# An antibody Fv against a helical face of an anti-sigma factor antagonist

The most distinctive residue of this site was a glycine within a helix, leaving a gap among bulkier neighbours. The target was an anti-sigma factor antagonist from Tindallia. Every verdict on binding below came from a prediction, as did every structure, and nothing was measured.

Target sequence: MNYEIQNGVLTFKFQYNPTASNINEFLKYMYQIIDTKEIYDEVVMDFSEVQYVDSTGITFLIGIYRYLSKMKKSFRIINARKEIVDLFEIVNMTNLFQVNY

Starting Fv: VH: EVQLVESGGGLVQPGGSLRLSCAASGFTISNYEMHWVRQAPGKGLEWVASISNLFRLDYYADSVKGRFTISADTSKNTAYLQMNSLRAEDTAVYYCARIAGALSLYYYLGYWGQGTLVTVSS VL: DIQMTQSPSSLSASVGDRVTITCRASQSISNYLAWYQQKPGKAPKLLIYSASTLQSGVPSRFSGSRSGTDFTLTISSLQPEDFATYYCQQGYILNIGIMTFGQGTKVEIK

In silico complex, binder last:
């Protein structure tokens, strides 16, 4: 997972699927960056290389969204496959935050 | 075997404080969401608070916000409920509970302790 | 907040009776509902999760169903060990970390 900050947007790019096998490493990395970087208003997750999200991955995304909301930061997902957007709609995640193709 | 053991209940005057402990065994509490649920004598279950160390999140029922604090000490594998400004209506058996699975979509309490009684009485 | 309205508050039944208990959510919670059994002086025990899935070790006479925001627990043939209080609980995914219980249904021997 890589990150960049441009124009107040902190973007994380996922190089691996967010699943039970890697969520703890993702959380540790992301929270270190979220807490130590000072100038951003929005977190964006780039899903262009994500092919699959399991139930643990969904819980991880909701958990991150709620933490960012507590910190008054906005959150959205970009470049998601249709299959992943459809899954997020079925579980009503698209009611919480924006998910784009 | 998953086990949860509450302690720290007792008799306290209104306005007083107590700290409840939930000692966990058979799992690592930092990987699971932990909950406190209370039951006043002859009454139903009332959810009180939850903590997730993974997400750095804690939540409280409106009836206890500002008075109760949930925490965890991962080195002791123990969750806590700090109860301040206690009122007569806080009198209840307090249960510690764990969700059925780590990072689950399904927030169901699969494991419960035996409870500890808190009595708030003048 | 999601409110859970459980009915009836109590009922009397005989061994062998079919018992139904209902719970209504104040908004859609999909299938994120659990049922618990509690006997006097004991902690609650999870019976059913995801509206209709039996927890391991729970007898098949217990079943759960959903119709919209209405949820039903059914005991097809009541046994002596089933006299207890039953609670529904919402665990809606969009309310991560927060739970709401119904007020309970006491099932008593007739």

Binder residues carry H: or L: for the heavy or light chain, and target residues have no prefix. Numbering is sequential along each chain and follows no antibody scheme. Each variant was built on and compared with the best design so far, called the reference.

## The CDR-H2 contacts and neighbouring loops

Variant 1 combined F to L at position H:55, L to F at H:57, L to V at H:105 and I to E at L:93. H:F55 had lain against the glycine, G63, and against L27, T59 and F60, with a backbone hydrogen bond to Y31. H:L57 had touched R66 and Y67, H:L105 had touched S55 and I58, and L:I93 had met I62. The result was a far poorer predicted binder that could not be placed reliably on the target. Shrinking nonpolar side chains or putting a charge beside I62 could have hurt, but no substitution was isolated.

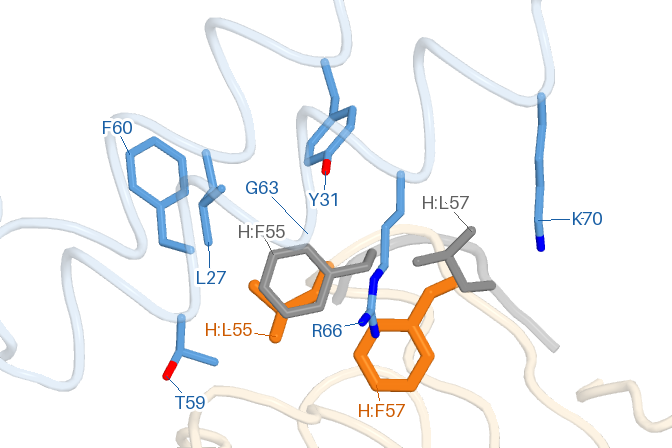
F to L at H:55 and L to F at H:57 near L27, F60, G63 and R66, with old side chains gray, new ones orange and target residues blue. In every panel, a dashed line is a polar contact in that particular model; the text goes by what most predictions agree on, which may be fewer bonds.

Variant 2 made R to P at position H:56, L to F at H:57, Y to F at H:59 and L to F at L:94. H:R56 had rested on Y31 and Y67 and formed a salt bridge with D35. H:L57 had met R66 and Y67, H:Y59 had grazed R66, and L:L94 had touched N92 and L96 with a backbone hydrogen bond to R66. This too was a much poorer predicted binder, with no dependable pose. Proline cannot form a salt bridge and restricts the backbone, making it one plausible culprit.

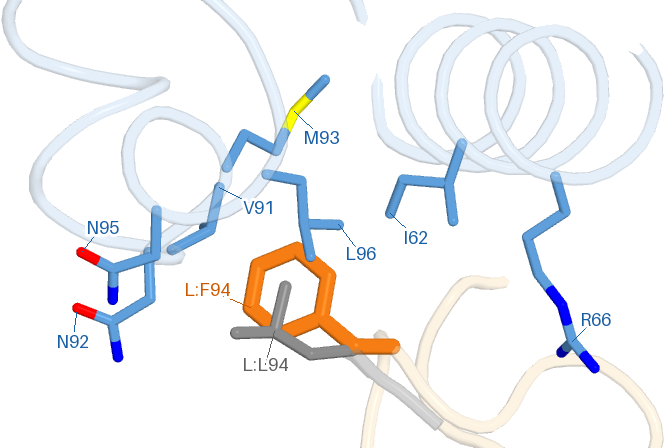
L to F at L:94, with R66, N92, M93 and L96.

Variant 3 changed R to T at position H:56 and L to D at H:57, the pair that had covered Y31, D35, R66 and Y67. It came out a far poorer predicted binder, and its placement was uncertain. Short polar side chains probably could neither cover the tyrosines nor replace the charge pair with D35.

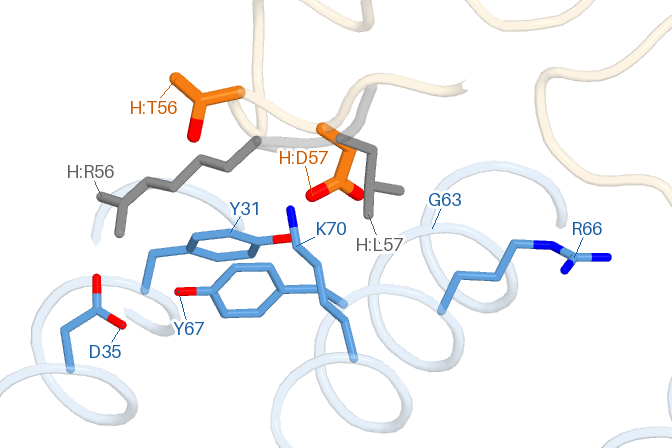
R to T at H:56 and L to D at H:57, laid onto the reference pose beside Y31, D35, R66 and Y67.

## CDR-L3 beside I62

Variant 4 was a single substitution, I to M at position L:96, where isoleucine had touched I62 and R66. It was a better predicted binder and became the reference. Methionine lay along T59, I62 and G63, suggesting that a longer, unbranched chain reached further into the space by the glycine. The gain came despite a lost hydrogen bond between L:Y92 and N92.

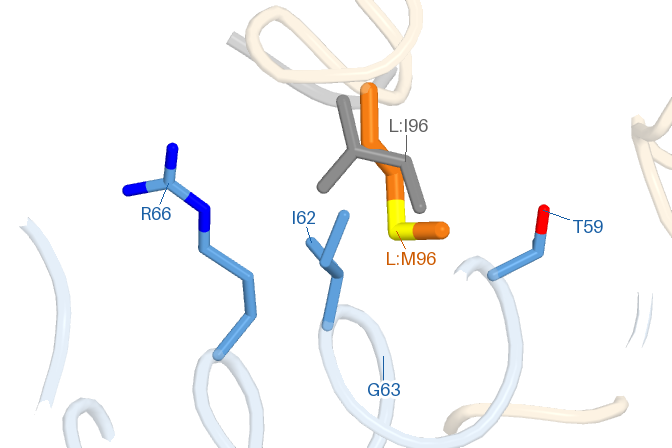
I to M at L:96, with T59, I62, G63 and R66.

Variant 5 tried I to L at position L:93, another residue resting on I62. Predicted binding was about the same, so isoleucine stayed. Leucine also touched I62, and this spot apparently accepted either branching pattern.

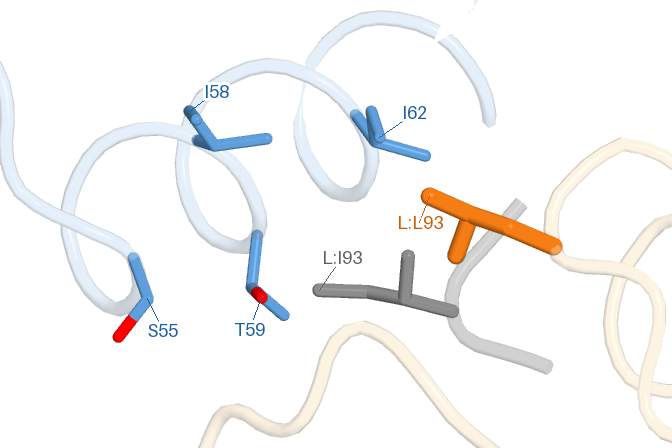
I to L at L:93, with S55, I58, T59 and I62.

## The D35 edge and the binder's periphery

Variant 6 paired R to K at position H:56 with Y to R at H:107. H:R56 had contacted Y31, Y67 and D35, whereas H:Y107 had no lasting contact. The pair gave a far better predicted binder, and both substitutions were carried forward. Lysine kept the tyrosine contacts and the salt bridge and added a backbone hydrogen bond to K70, while H:R107 only brushed T59. The slimmer cation may have let the loop settle better, but the credit could not be divided.

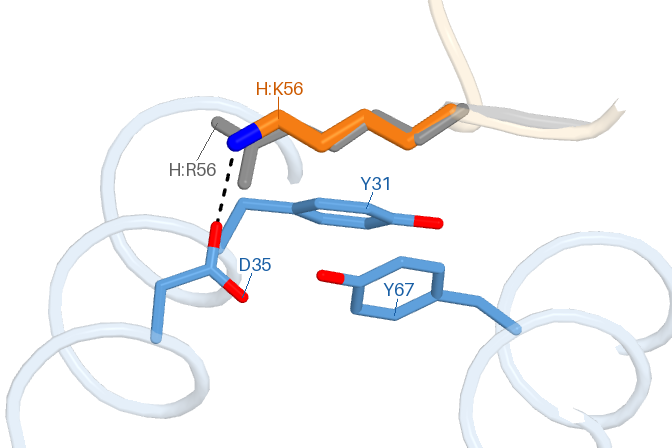
R to K at H:56, with Y31, D35 and Y67.

Variant 7 made I to T at position H:99 and S to G at L:30, neither of which had consistently touched the target. It proved a far poorer predicted binder. The new residues also stayed clear, but H:L103 lost I23, H:L105 lost S55, and the backbone hydrogen bond to R66 moved from L:L94 to L:I93. H:R107 also approached the like charge of R66. An indirect shift of the loops seemed likely.

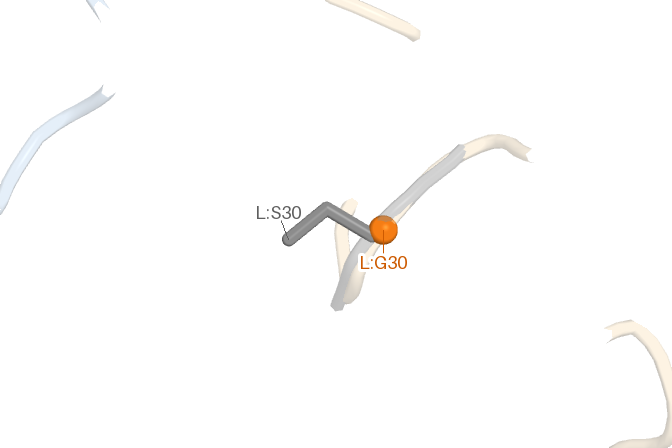
S to G at L:30, with the old binder laid onto the new pose and no target residue close enough to draw.

Variant 8 changed T to S at position L:53, a CDR-L2 residue with no stable contact. It was neither a better nor a poorer predicted binder and was not kept. Serine remained off the interface, which probably explained the indifference, although L:L94 picked up M93.

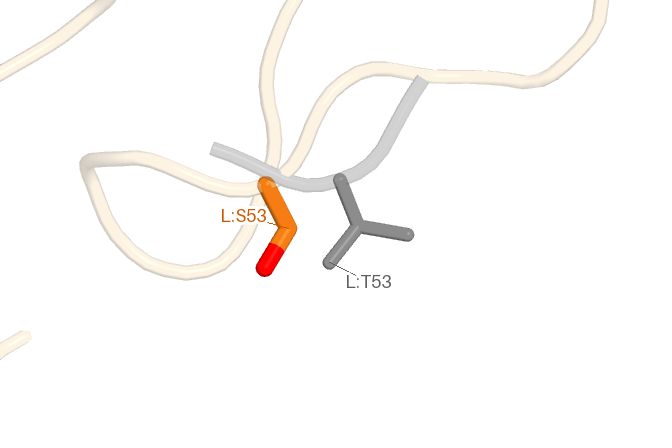
T to S at L:53, with no target residue in drawing range.

## Around G63 and R66

Variant 9 made F to Y at position H:55, whose ring sat on L27, F60 and G63 in the reference. One added hydroxyl produced a far poorer predicted binder. Tyrosine kept those contacts and the backbone bond to Y31, and also touched T59. However, H:L103 lost I23 and its backbone bond to T59, and L:M96 lost T59. The hydroxyl may have been hard to accommodate in this largely nonpolar hollow, displacing neighbouring loops.

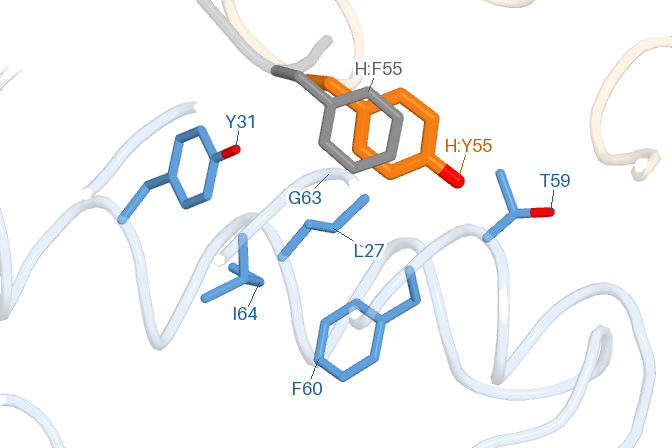
F to Y at H:55, with L27, Y31, T59, F60 and G63.

Variant 10 combined K to R at position H:56 with L to F at L:94. The lysine had engaged Y31, D35, Y67 and K70, and the leucine I62, R66, N92 and L96. This was a much poorer predicted binder. Arginine kept the salt bridge but lacked the bond to K70. Phenylalanine touched N92, M93 and L96 but gave up I62, and the bond to R66 passed to L:I93. L:M96 came away from T59, I62 and G63, while H:R107 neared R66. The larger ring may have levered CDR-L3 outward, though it was not tested alone.

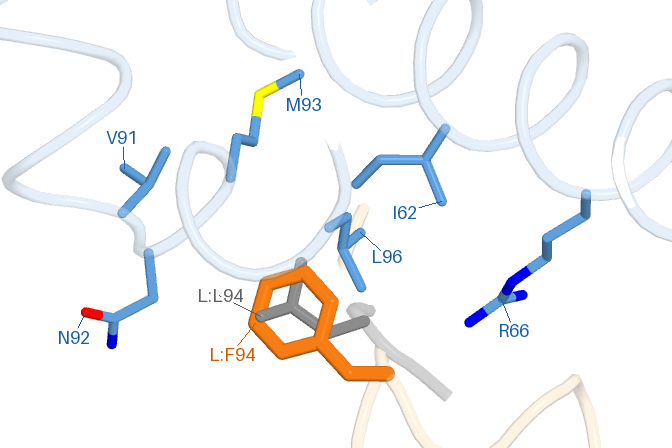
L to F at L:94, with I62, R66, N92, M93 and L96.

Variant 11 made F to V at position H:55, K to L at H:56, L to Y at H:103 and L to A at H:105. The first two had held the G63 hollow and the D35 edge. H:L103 had touched I23 and T56 with a backbone bond to T59, and H:L105 had covered S55 and I58. A far poorer predicted binder resulted, with no trustworthy pose. Disturbing both heavy-chain contact loops probably removed too much complementary shape and charge.

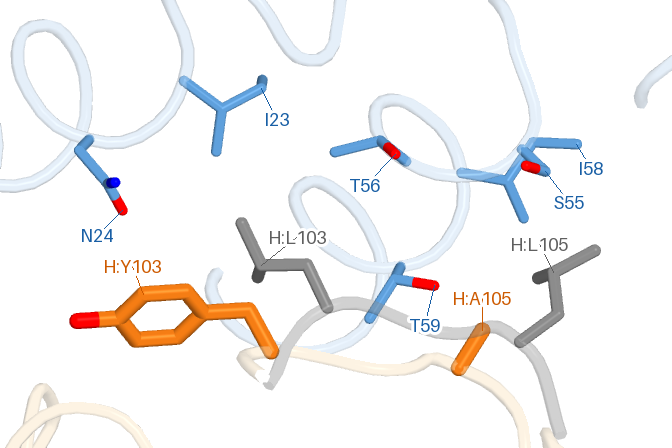
L to Y at H:103 and L to A at H:105, laid onto the reference pose near I23, S55, T56 and I58.

Variant 12 changed only F to T at position H:55, removing the ring from L27, F60 and G63. That sufficed to make a far poorer predicted binder, which found no convincing placement. A small polar side chain presumably left the space over the glycine unfilled.

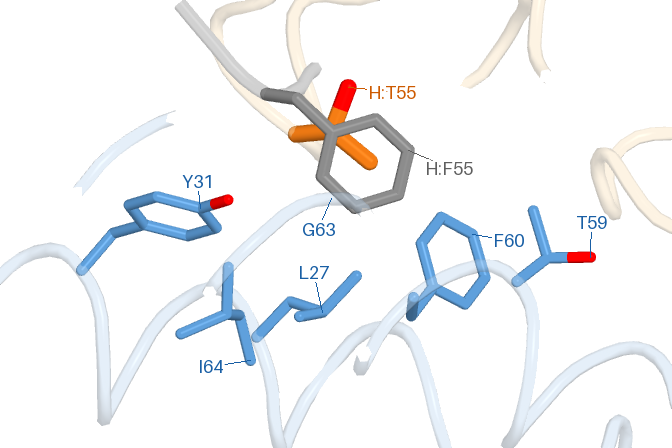
F to T at H:55, with L27, Y31, F60 and G63.

Variant 13 brought together K to R at position H:56, Y to D at H:59, L to V at H:103 and N to G at L:95. H:K56 had bridged to D35 and bonded to K70, H:L103 had met I23, T56 and T59, and the other two had skimmed R66. The variant was a much poorer predicted binder. H:D59 gained a salt bridge with R66, but valine reached only T59, glycine made no lasting contact, and the backbone bonds from H:56 to K70 and L:L94 to R66 disappeared. L:M96 lost T59 and I62, and H:R107 again neared R66. The new charge pair apparently could not offset these changes.

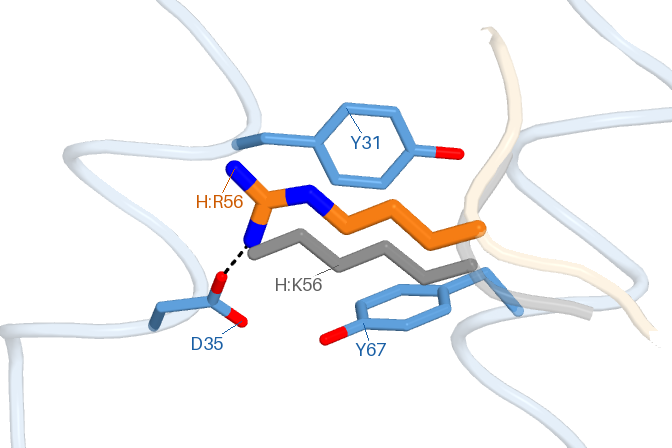
K to R at H:56, with Y31, D35 and Y67.

## Loop positions around the rim

Variant 14 made N to D at position H:31, N to V at H:53, Y to D at H:106 and G to D at H:110. None had been in regular contact with the target. This was a better predicted binder, and all four entered the reference. The new residues made no steady contacts either. L:L94 gained M93, but that had happened without benefit in variant 8, so the contacts did not explain the improvement.

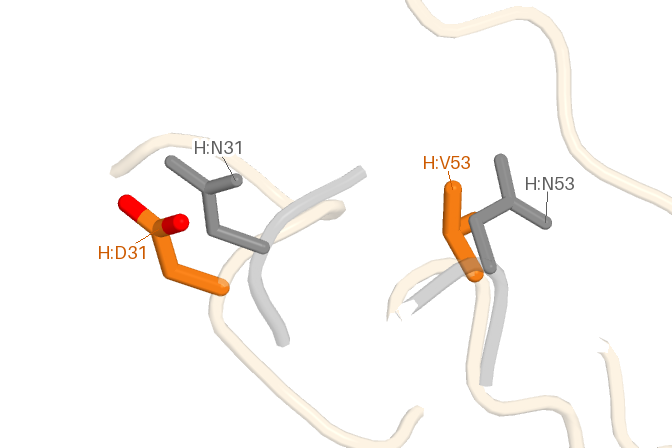
N to D at H:31 and N to V at H:53, with no target residue near enough to show.

Variant 15 combined K to R at position H:56, G to D at H:101, S to G at L:30 and M to I at L:96. The lysine had occupied the D35 edge and the methionine had spanned T59, I62 and G63, while the others lay off the interface. It emerged a far poorer predicted binder. Arginine retained all of lysine's contacts, but isoleucine touched only I62, which L:L94 lost. Reduced coverage of the helix was a plausible contributor, consistent with variant 4.

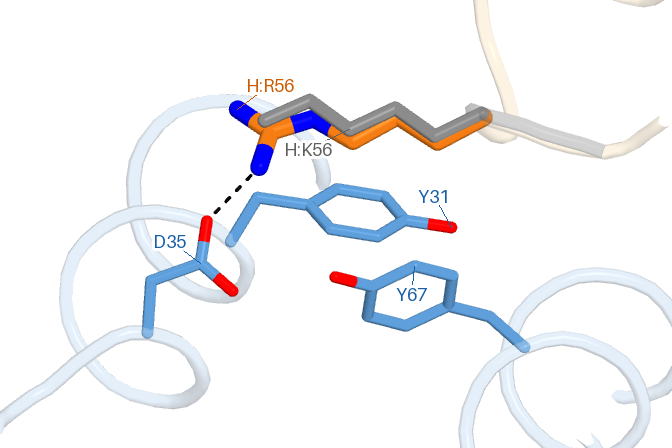
K to R at H:56, beside Y31, D35 and Y67.

Variant 16 made I to T at position H:99, S to G at L:30, N to E at L:95 and M to F at L:99. Only L:N95 had reached the target, lightly touching R66. The combination was a better predicted binder and became the reference. Glutamate formed a salt bridge with R66, while the other three stayed out of steady contact. That bridge was a likely contributor, though not isolated. The first two substitutions had fared badly in variant 7, so their effect either depended on context or was outweighed here.

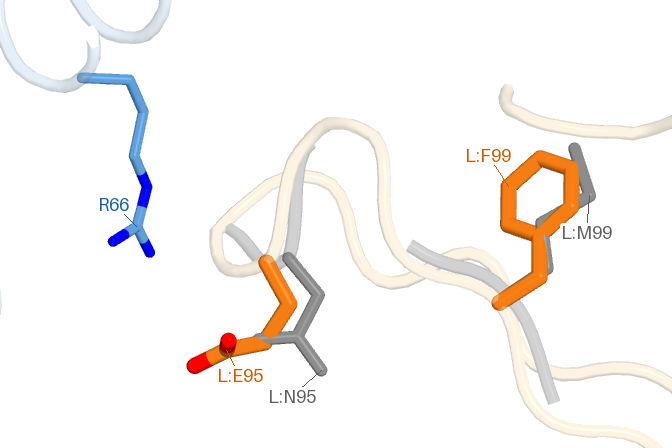
N to E at L:95 and M to F at L:99, with R66.

## What this target wants from a binder

Variant 16 was the best design overall, a far better predicted binder than the start, with a confidently modelled interface.

Final Fv: VH: EVQLVESGGGLVQPGGSLRLSCAASGFTISDYEMHWVRQAPGKGLEWVASISVLFKLDYYADSVKGRFTISADTSKNTAYLQMNSLRAEDTAVYYCARTAGALSLDRYLDYWGQGTLVTVSS VL: DIQMTQSPSSLSASVGDRVTITCRASQSIGNYLAWYQQKPGKAPKLLIYSASTLQSGVPSRFSGSRSGTDFTLTISSLQPEDFATYYCQQGYILEMGIFTFGQGTKVEIK

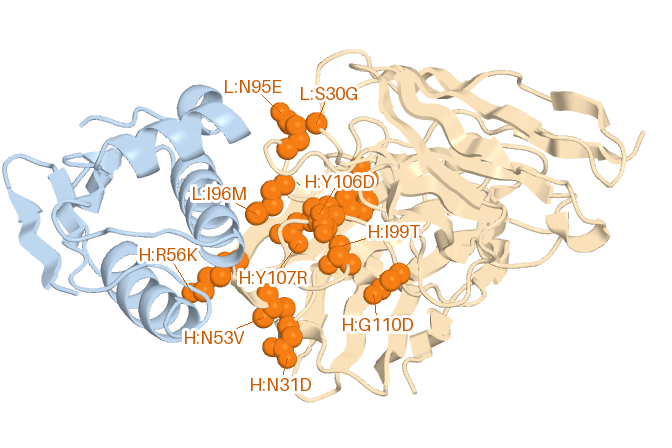
The final complex, with the target pale blue, the binder pale orange and side chains that differ from the start as orange spheres.

The predictions favored closely fitted nonpolar cover around G63: phenylalanine at H:55 against L27 and F60, and flexible methionine at L:96 along T59 and I62. Leucines at H:54, H:57, H:103, H:105 and L:94 extended that cover, although H:54 was never varied and the others changed only in combinations. L:93 accepted isoleucine or leucine.

At the edge, the favored design matched charges, with H:K56 facing D35, L:E95 facing R66 and the unvaried H:D58 facing K70. Lysine looked preferable to arginine at H:56, but that exchange was never made alone.

The predictions argued against a hydroxyl or a small side chain at H:55. Less directly, they disfavored losing the positive charge at H:56, enlarging L:94, shortening the CDR-H3 leucines and letting H:R107 approach R66. Substitutions outside the contact surface moved predicted binding in both directions, so those positions could not be assumed neutral.